# A nanobody against a DUF4258 domain-containing protein

The site on this DUF4258 domain-containing protein, from the Patescibacteria group, posed a problem of mixed chemistry. Hydrophobic side chains from its helices, strands and loops lay among amides, acids and an arginine, so a binder had to cover greasy surface without stranding polar groups. All structures and binding changes described here were computed, not measured.

Target sequence: MSFRFTKHVSQKIFRIQRYGFPVNKTFIKQTIQNPVRVEERSDGTKIATSILDEQHCLRVVYRTEDDIIIIITCYPGRRKAYEV

Starting nanobody: QVQLQESGGGLVQAGGSLRLSCAASGRTRSLVIMGWFRQAPGKEREFVATILLYQPNTYYTDSVKGRFTISRDNAKNTVYLQMNSLKPDDTAVYYCAALGRITNDPSSPSAYKYWGQGTQVTVSS

Predicted complex (target, then binder):
Amino acid sequence: MSFRFTKHVSQKIFRIQRYGFPVNKTFIKQTIQNPVRVEERSDGTKIATSILDEQHCLRVVYRTEDDIIIIITCYPGRRKAYEV
Amino acid sequence: QVQLQESGGGLVQAGGSLRLSCAASGRTRSLVIMGWFRQAPGKEREFVATILLYQPNTYYTDSVKGRFTISRDNAKNTVYLQMNSLKPDDTAVYYCAALGRITNDPSSPSAYKYWGQGTQVTVSS
């Protein structure tokens, strides 16, 4: 299983770090591999959720093509909003 | 607001095994990471192992890989360190540590907010 990070996602990681969440590519891979919650969207994409701190979670939007996990975007959120 | 209590230390011969426990109490839902550090006399506190409490990700220092296993029981708010094939160099006070957020530096003692009092592990030859 391999992961694809685009320039867009790398820019998102940088912005998340500026907001004070120490998210890196390793943590994003781990979120997809071992999420606390996974949701499927009608377009076939999935959202994996992991925990950042007491109040916040990370959301990672991805799809799988030919054994490649393509990471579309990521963003922090409130844990309460996603029941995690 | 979080208290950590280690147990399971003791005296053991080289090649033996011990299992350490760290029970968390208080505002334990705030915790995201727990782990183990150790300190031998005259040395700085060094990283042993950490585990994420919501995602089953573990990290180990190189000298314990394959011999030590960190695990968790979230229902009991407890993490364990199974120590096998113990060597005299593993002799130290073992400290439980915890943090309420992820960190990019899980091997640094300065990243952790909560600490236990420590439990002595002595490995004789």

Numbering runs sequentially along each chain, without an antibody numbering scheme. In the starting model, the binder's CDR1 lay against the target's acidic D53 and E54. CDR2 reached target Q30, S50, I51 and R79, while CDR3 covered the hydrophobic patch of target P22, F27 and L52. Every substitution was made on the binder and compared with the parent, the best design up to that point.

## CDR2 beside the target's strands

Trial 1 placed Q55R on the binder, and predicted affinity fell sharply relative to the parent. Q55 had rested against target S50, whereas the longer arginine lay against F27, Q30 and N34. Binder Y54 also lost its hydrogen bond to target R79, suggesting that the new position came at a cost to the neighbouring residue.

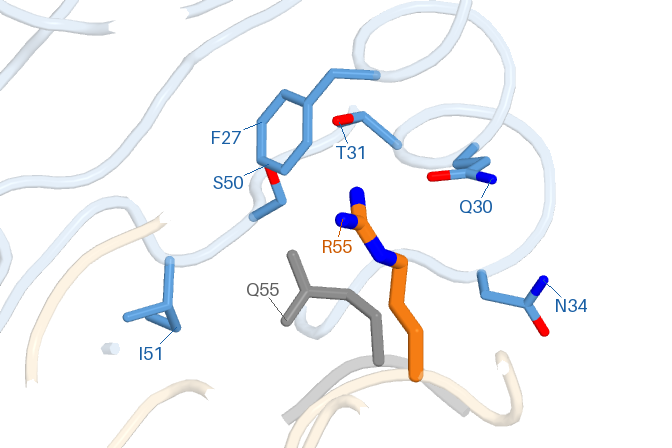
Q55R near target F27, Q30, N34 and S50, with the old side chain gray, the new one orange and target residues blue. Here and below, any dashes link polar atoms that lie close in one sampled model; the text goes by what most predictions agree on, which may be fewer bonds.

In trial 2, the computed affinity of the Y54R variant came out far behind the parent's. The tyrosine had lain against target I51 and R79 and hydrogen-bonded to the latter. Arginine kept the I51 contact but brought a positive charge close to R79, probably trading attraction for repulsion. Binder N57 also left target Q30.

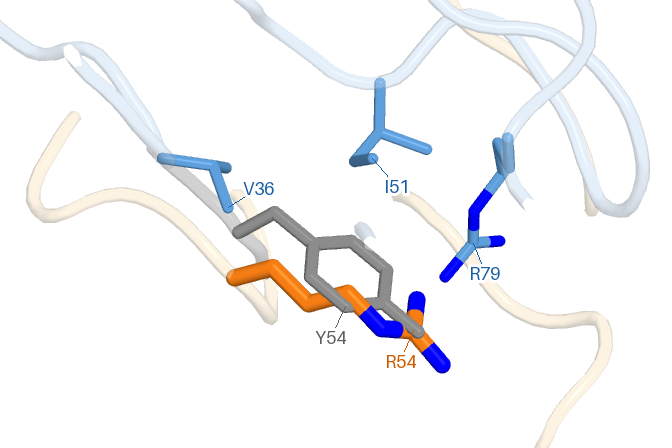
Y54R with target V36, I51 and R79.

## CDR1 and CDR3 around the target's loops

After V32K/N104L in trial 3, the modelled interface was plausibly much less stable. Binder V32 had touched target D53, and N104 had touched P22 and hydrogen-bonded to N24. The variant could not be placed reliably on the target, so neither new contacts nor individual blame could be assigned.

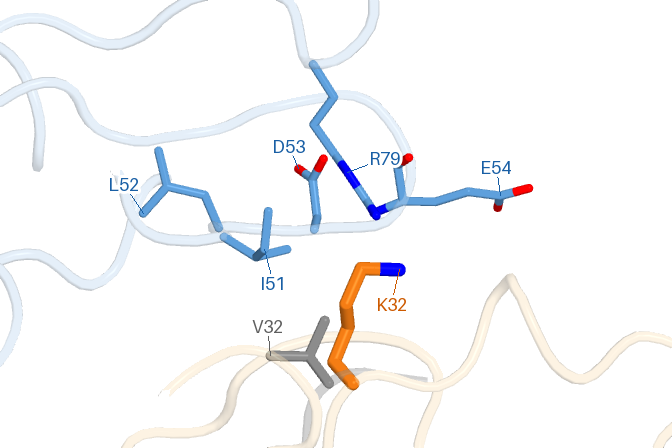
V32K with target L52, D53, E54 and R79.

Trial 4 introduced R29S/N104F, and predicted affinity increased over the parent's. R29 had made no lasting contact, and the serine only grazed target E54. Phenylalanine at 104 gave up the hydrogen bond to target N24 but lay against Q17, P22 and N24. A broad ring suits proline and the flat faces of amides, which could explain the gain, although neither substitution was tested alone. This variant became the parent.

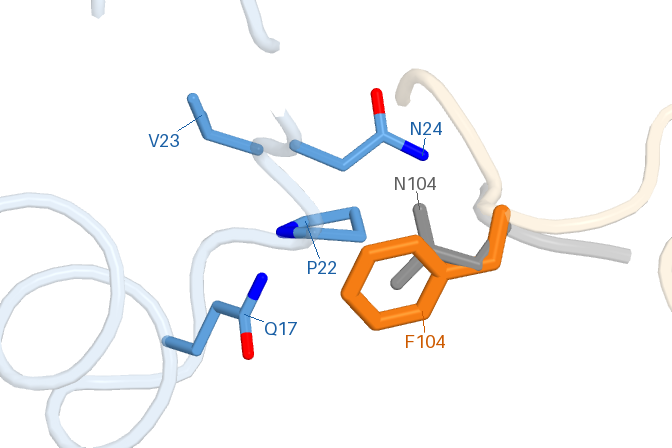
N104F with target Q17, P22, V23 and N24.

## CDR2 and CDR3 along target I51 and L52

The predicted affinity of Q55G/T103V, in trial 5, trailed the new parent's by a wide margin. In this parent, Q55 touched target N34 and S50 and hydrogen-bonded to the I51 backbone. Glycine kept none of this, and binder Y54 lost its bond to target R79, though P56 came against N34. Position 103 merely brushed target P22 as either threonine or valine, making the glycine the likelier cause.

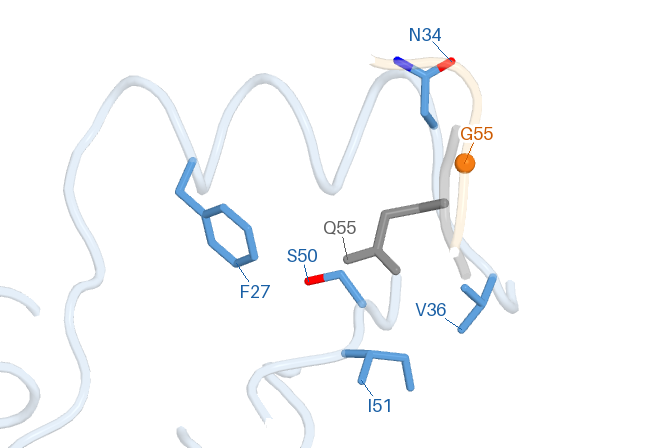
Q55G with target N34, V36, S50 and I51.

With Q55G/I102V in trial 6, the modelled interface again appeared far less stable. Valine retained the contacts of I102 with target P22, F27 and L52, including the backbone-to-backbone hydrogen bond with L52. The losses showed in CDR2, where position 55 disengaged, Y54 lost its bond to target R79 and N57 left Q30. New contacts from binder P56 to target N34 and from F104 to V23 apparently did not compensate.

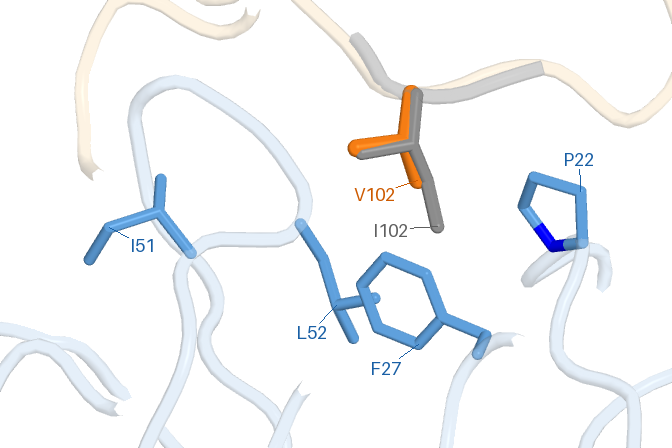
I102V with target P22, F27, I51 and L52.

Trial 7 put Y54R/R101F on the binder; predicted affinity dropped steeply, and no dependable binding arrangement emerged. The pair removed the side chains that had hydrogen-bonded to target R79 and to the G20 backbone, respectively. Since Y54R had already been costly alone, the result said little about phenylalanine at 101.

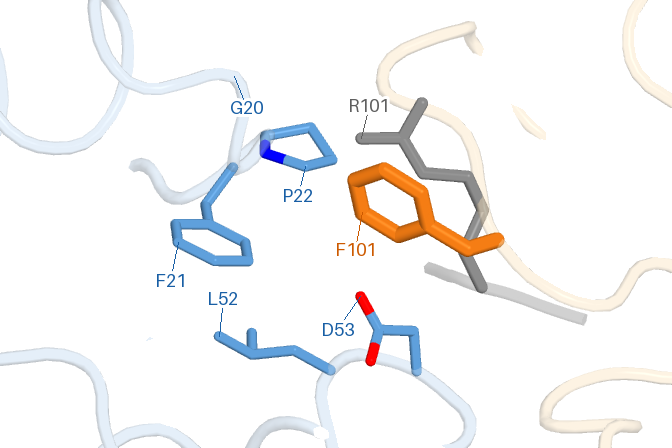
R101F laid onto the earlier design's pose, with target G20, P22, L52 and D53.

Trial 8 tested Q55G alone, and its computed affinity finished far below the parent's. Position 55 again lost target N34, S50 and the I51 backbone, while binder P56 picked up N34. This time the bond between binder Y54 and target R79 survived. Removing the glutamine was therefore enough for a large predicted loss, probably because glycine left its space unfilled and loosened the loop.

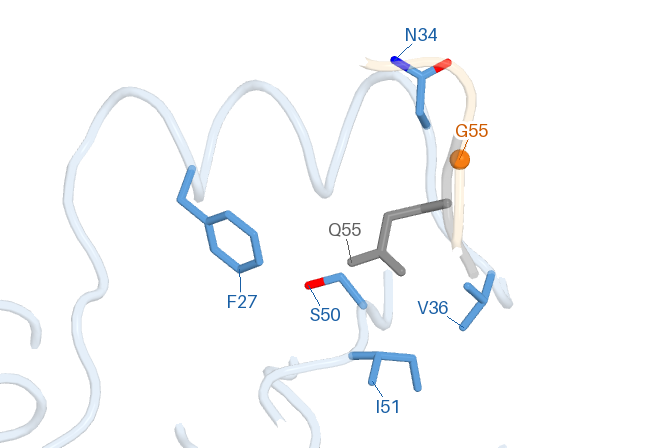
Q55G with target F27, N34, S50 and I51.

Following R27G/R101Y in trial 9, the interface was predicted to be much less stable. Binder R27 had formed a salt bridge with target E54, and R101 had lain against D53 while bonding to the G20 backbone. Stripping both positive charges from beside these acids may have mattered, but the variant's placement was too uncertain to tell.

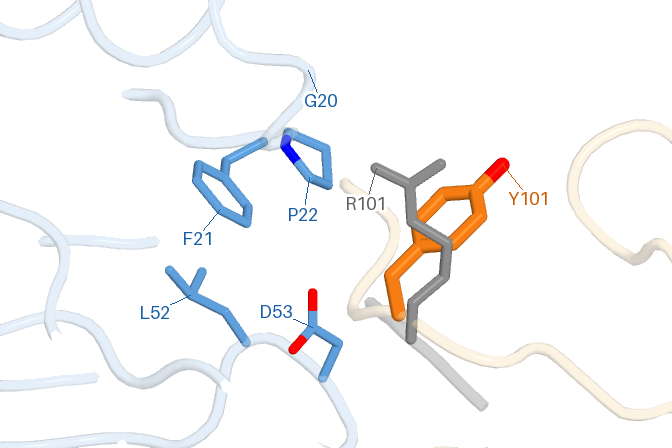
R101Y with target G20, P22, L52 and D53.

Trial 10 made I102V alone, and predicted affinity decreased, though less severely than with Q55G. Valine still met target P22, F27 and L52 and kept the backbone bond, but with one carbon fewer it probably filled the patch less well. Binder Q55 lost target N34 and its bond to I51, and N57 lost Q30, while P56 gained N34 and F104 gained V23. A small change in CDR3 thus seemed to shift CDR2 as well.

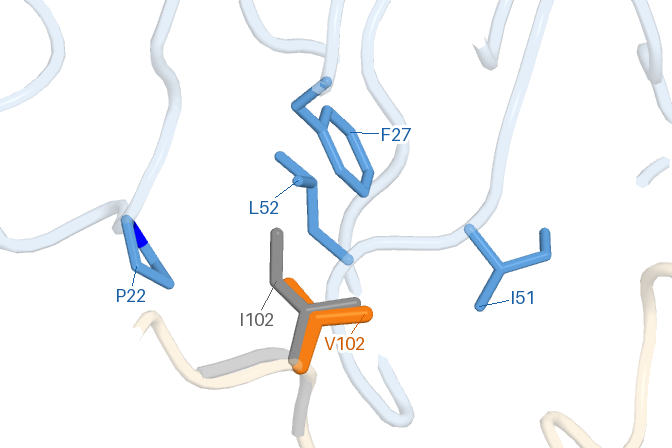
I102V beside target P22, F27 and L52.

In trial 11, the predicted affinity of G100Y/I102W lagged far behind the parent's, and the model found no convincing placement. Binder G100 had only skimmed target D53 and E54, while I102 sat in the hydrophobic patch. Either large ring could have crowded the interface and disturbed the backbone pairing with target L52.

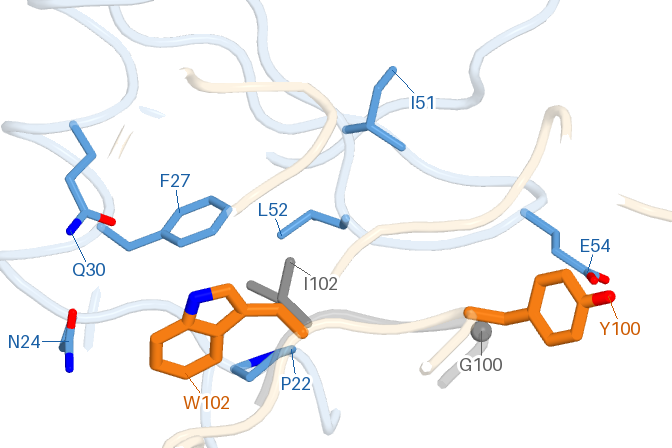
G100Y/I102W with target P22, F27, L52 and E54.

The computed interface after Q55W/T103F, in trial 12, was plausibly far less stable too. Large aromatics replaced the glutamine beside target N34, S50 and I51 and the threonine at the edge of P22. Tryptophan may have been too bulky for the glutamine's place, but without a trustworthy complex this remained a guess.

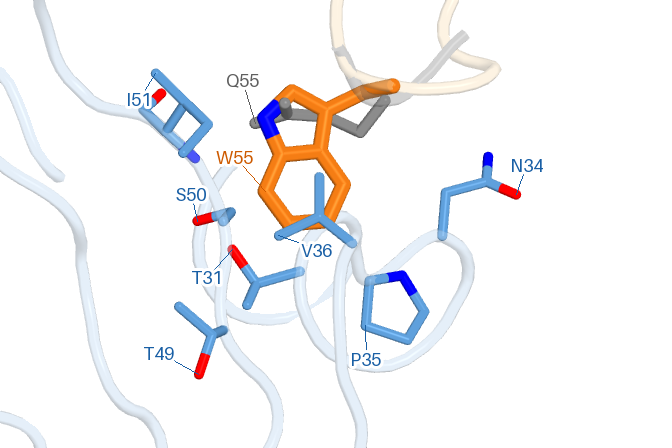
Q55W laid onto the earlier design's pose, with target N34, V36, S50 and I51.

## Around target Q30, N34 and the flanking loops

Trial 13 introduced Y59A, and predicted affinity roughly matched that of the parent, which was retained. Alanine could not reach target Q30, to which the tyrosine had hydrogen-bonded, and binder Q55 lost its bond to the I51 backbone. Neither bond seemed essential, so the value of Q55 probably lay more in its overall fit.

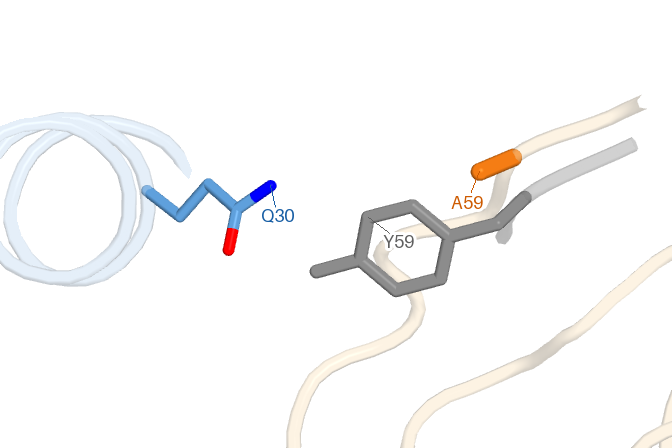
Y59A with target Q30.

In trial 14, the computed affinity of R27H/Q55I fell far short of the parent's. Histidine touched and hydrogen-bonded to target E54 in place of the salt bridge. Isoleucine left S50 and the I51 backbone for F27, Q30 and N34, as arginine's contacts had been in trial 1. Binder Y54 again lost its bond to target R79, despite new contacts from Y54 to V36 and P56 to N34. The resemblance implicated position 55, although the lost salt bridge may have contributed.

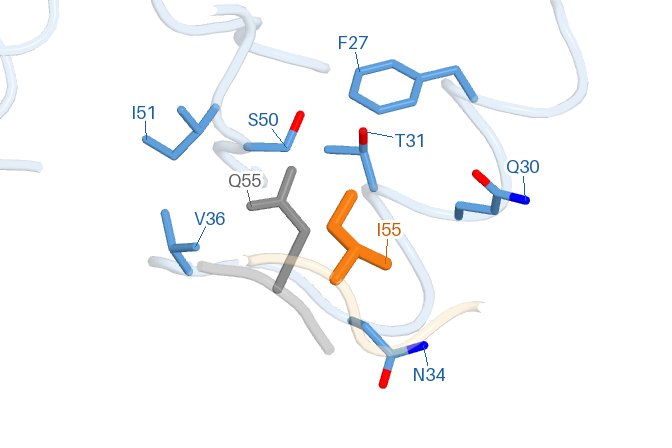
Q55I with target F27, Q30, N34 and S50.

After P56G in trial 15, the modelled interface was plausibly more stable. Neither proline nor glycine held a persistent contact with the target, but neighbouring binder N57 gained a hydrogen bond to target N34. Releasing proline's backbone constraint probably let CDR2 bring the two amides together. The substitution was carried forward into a new parent.

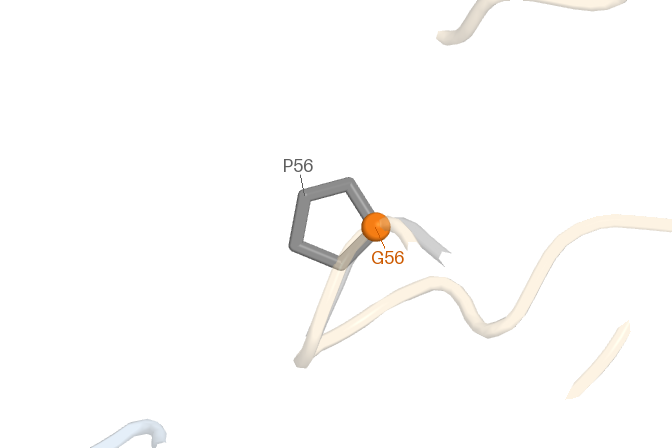
P56G, with no target residue close enough to be drawn.

Trial 16 placed R101T on the binder; predicted affinity was about level with the parent's, and the substitution was not kept. Arginine had touched target D53 and bonded to the G20 backbone, whereas threonine hydrogen-bonded to the L52 backbone. One backbone partner apparently stood in for another, so positive charge seemed dispensable here.

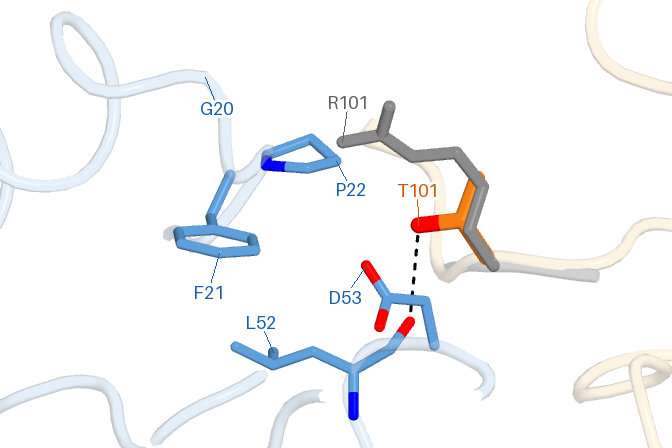
R101T with target G20, L52 and D53.

## The whole interface

The best design was the variant from trial 15, carrying R29S/P56G/N104F. Its interface was modelled with confidence, and its predicted affinity was far above that of the starting nanobody.

Final sequence: QVQLQESGGGLVQAGGSLRLSCAASGRTSSLVIMGWFRQAPGKEREFVATILLYQGNTYYTDSVKGRFTISRDNAKNTVYLQMNSLKPDDTAVYYCAALGRITFDPSSPSAYKYWGQGTQVTVSS

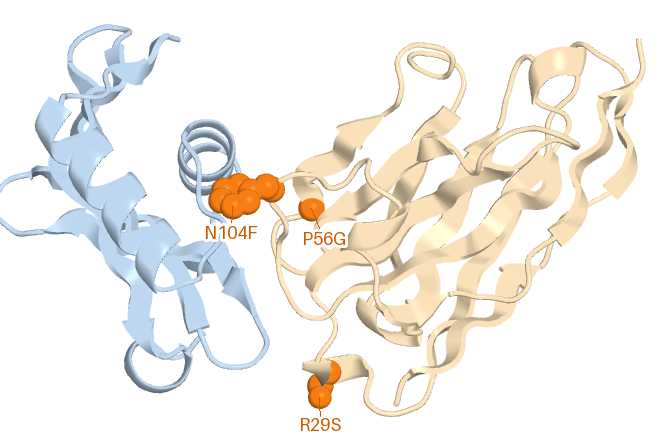
The final complex, with the target pale blue, the binder pale orange and the side chains that differ from the start as orange spheres.

The predictions favored a hydrophobic centre in CDR3. Binder I102 covered target P22, F27 and L52 and paired with the L52 backbone, and isoleucine suited this place better than valine. Beside it, F104 spread over target Q17, P22 and N24, though its benefit was seen only together with R29S.

In CDR2, the predictions favored tyrosine at 54, against target I51 and hydrogen-bonded to R79, and glutamine at 55, fitted against N34, V36 and S50. Every variant that replaced either fared much worse. Flexible glycine was preferred to proline at 56, with N57 bonding to target N34. In CDR1, R27 paired with target E54 and V32 met D53, but neither was changed alone, so their importance was less certain. Position 59 tolerated alanine, and position 101 accepted either arginine or a small polar side chain bonding to the target's backbone.

The models argued against placing positive charge next to target R79, emptying or lengthening binder position 55, and shortening I102. Paired substitutions that put aromatic rings at binder positions 100 to 103 also fared poorly, although no such ring was tested by itself.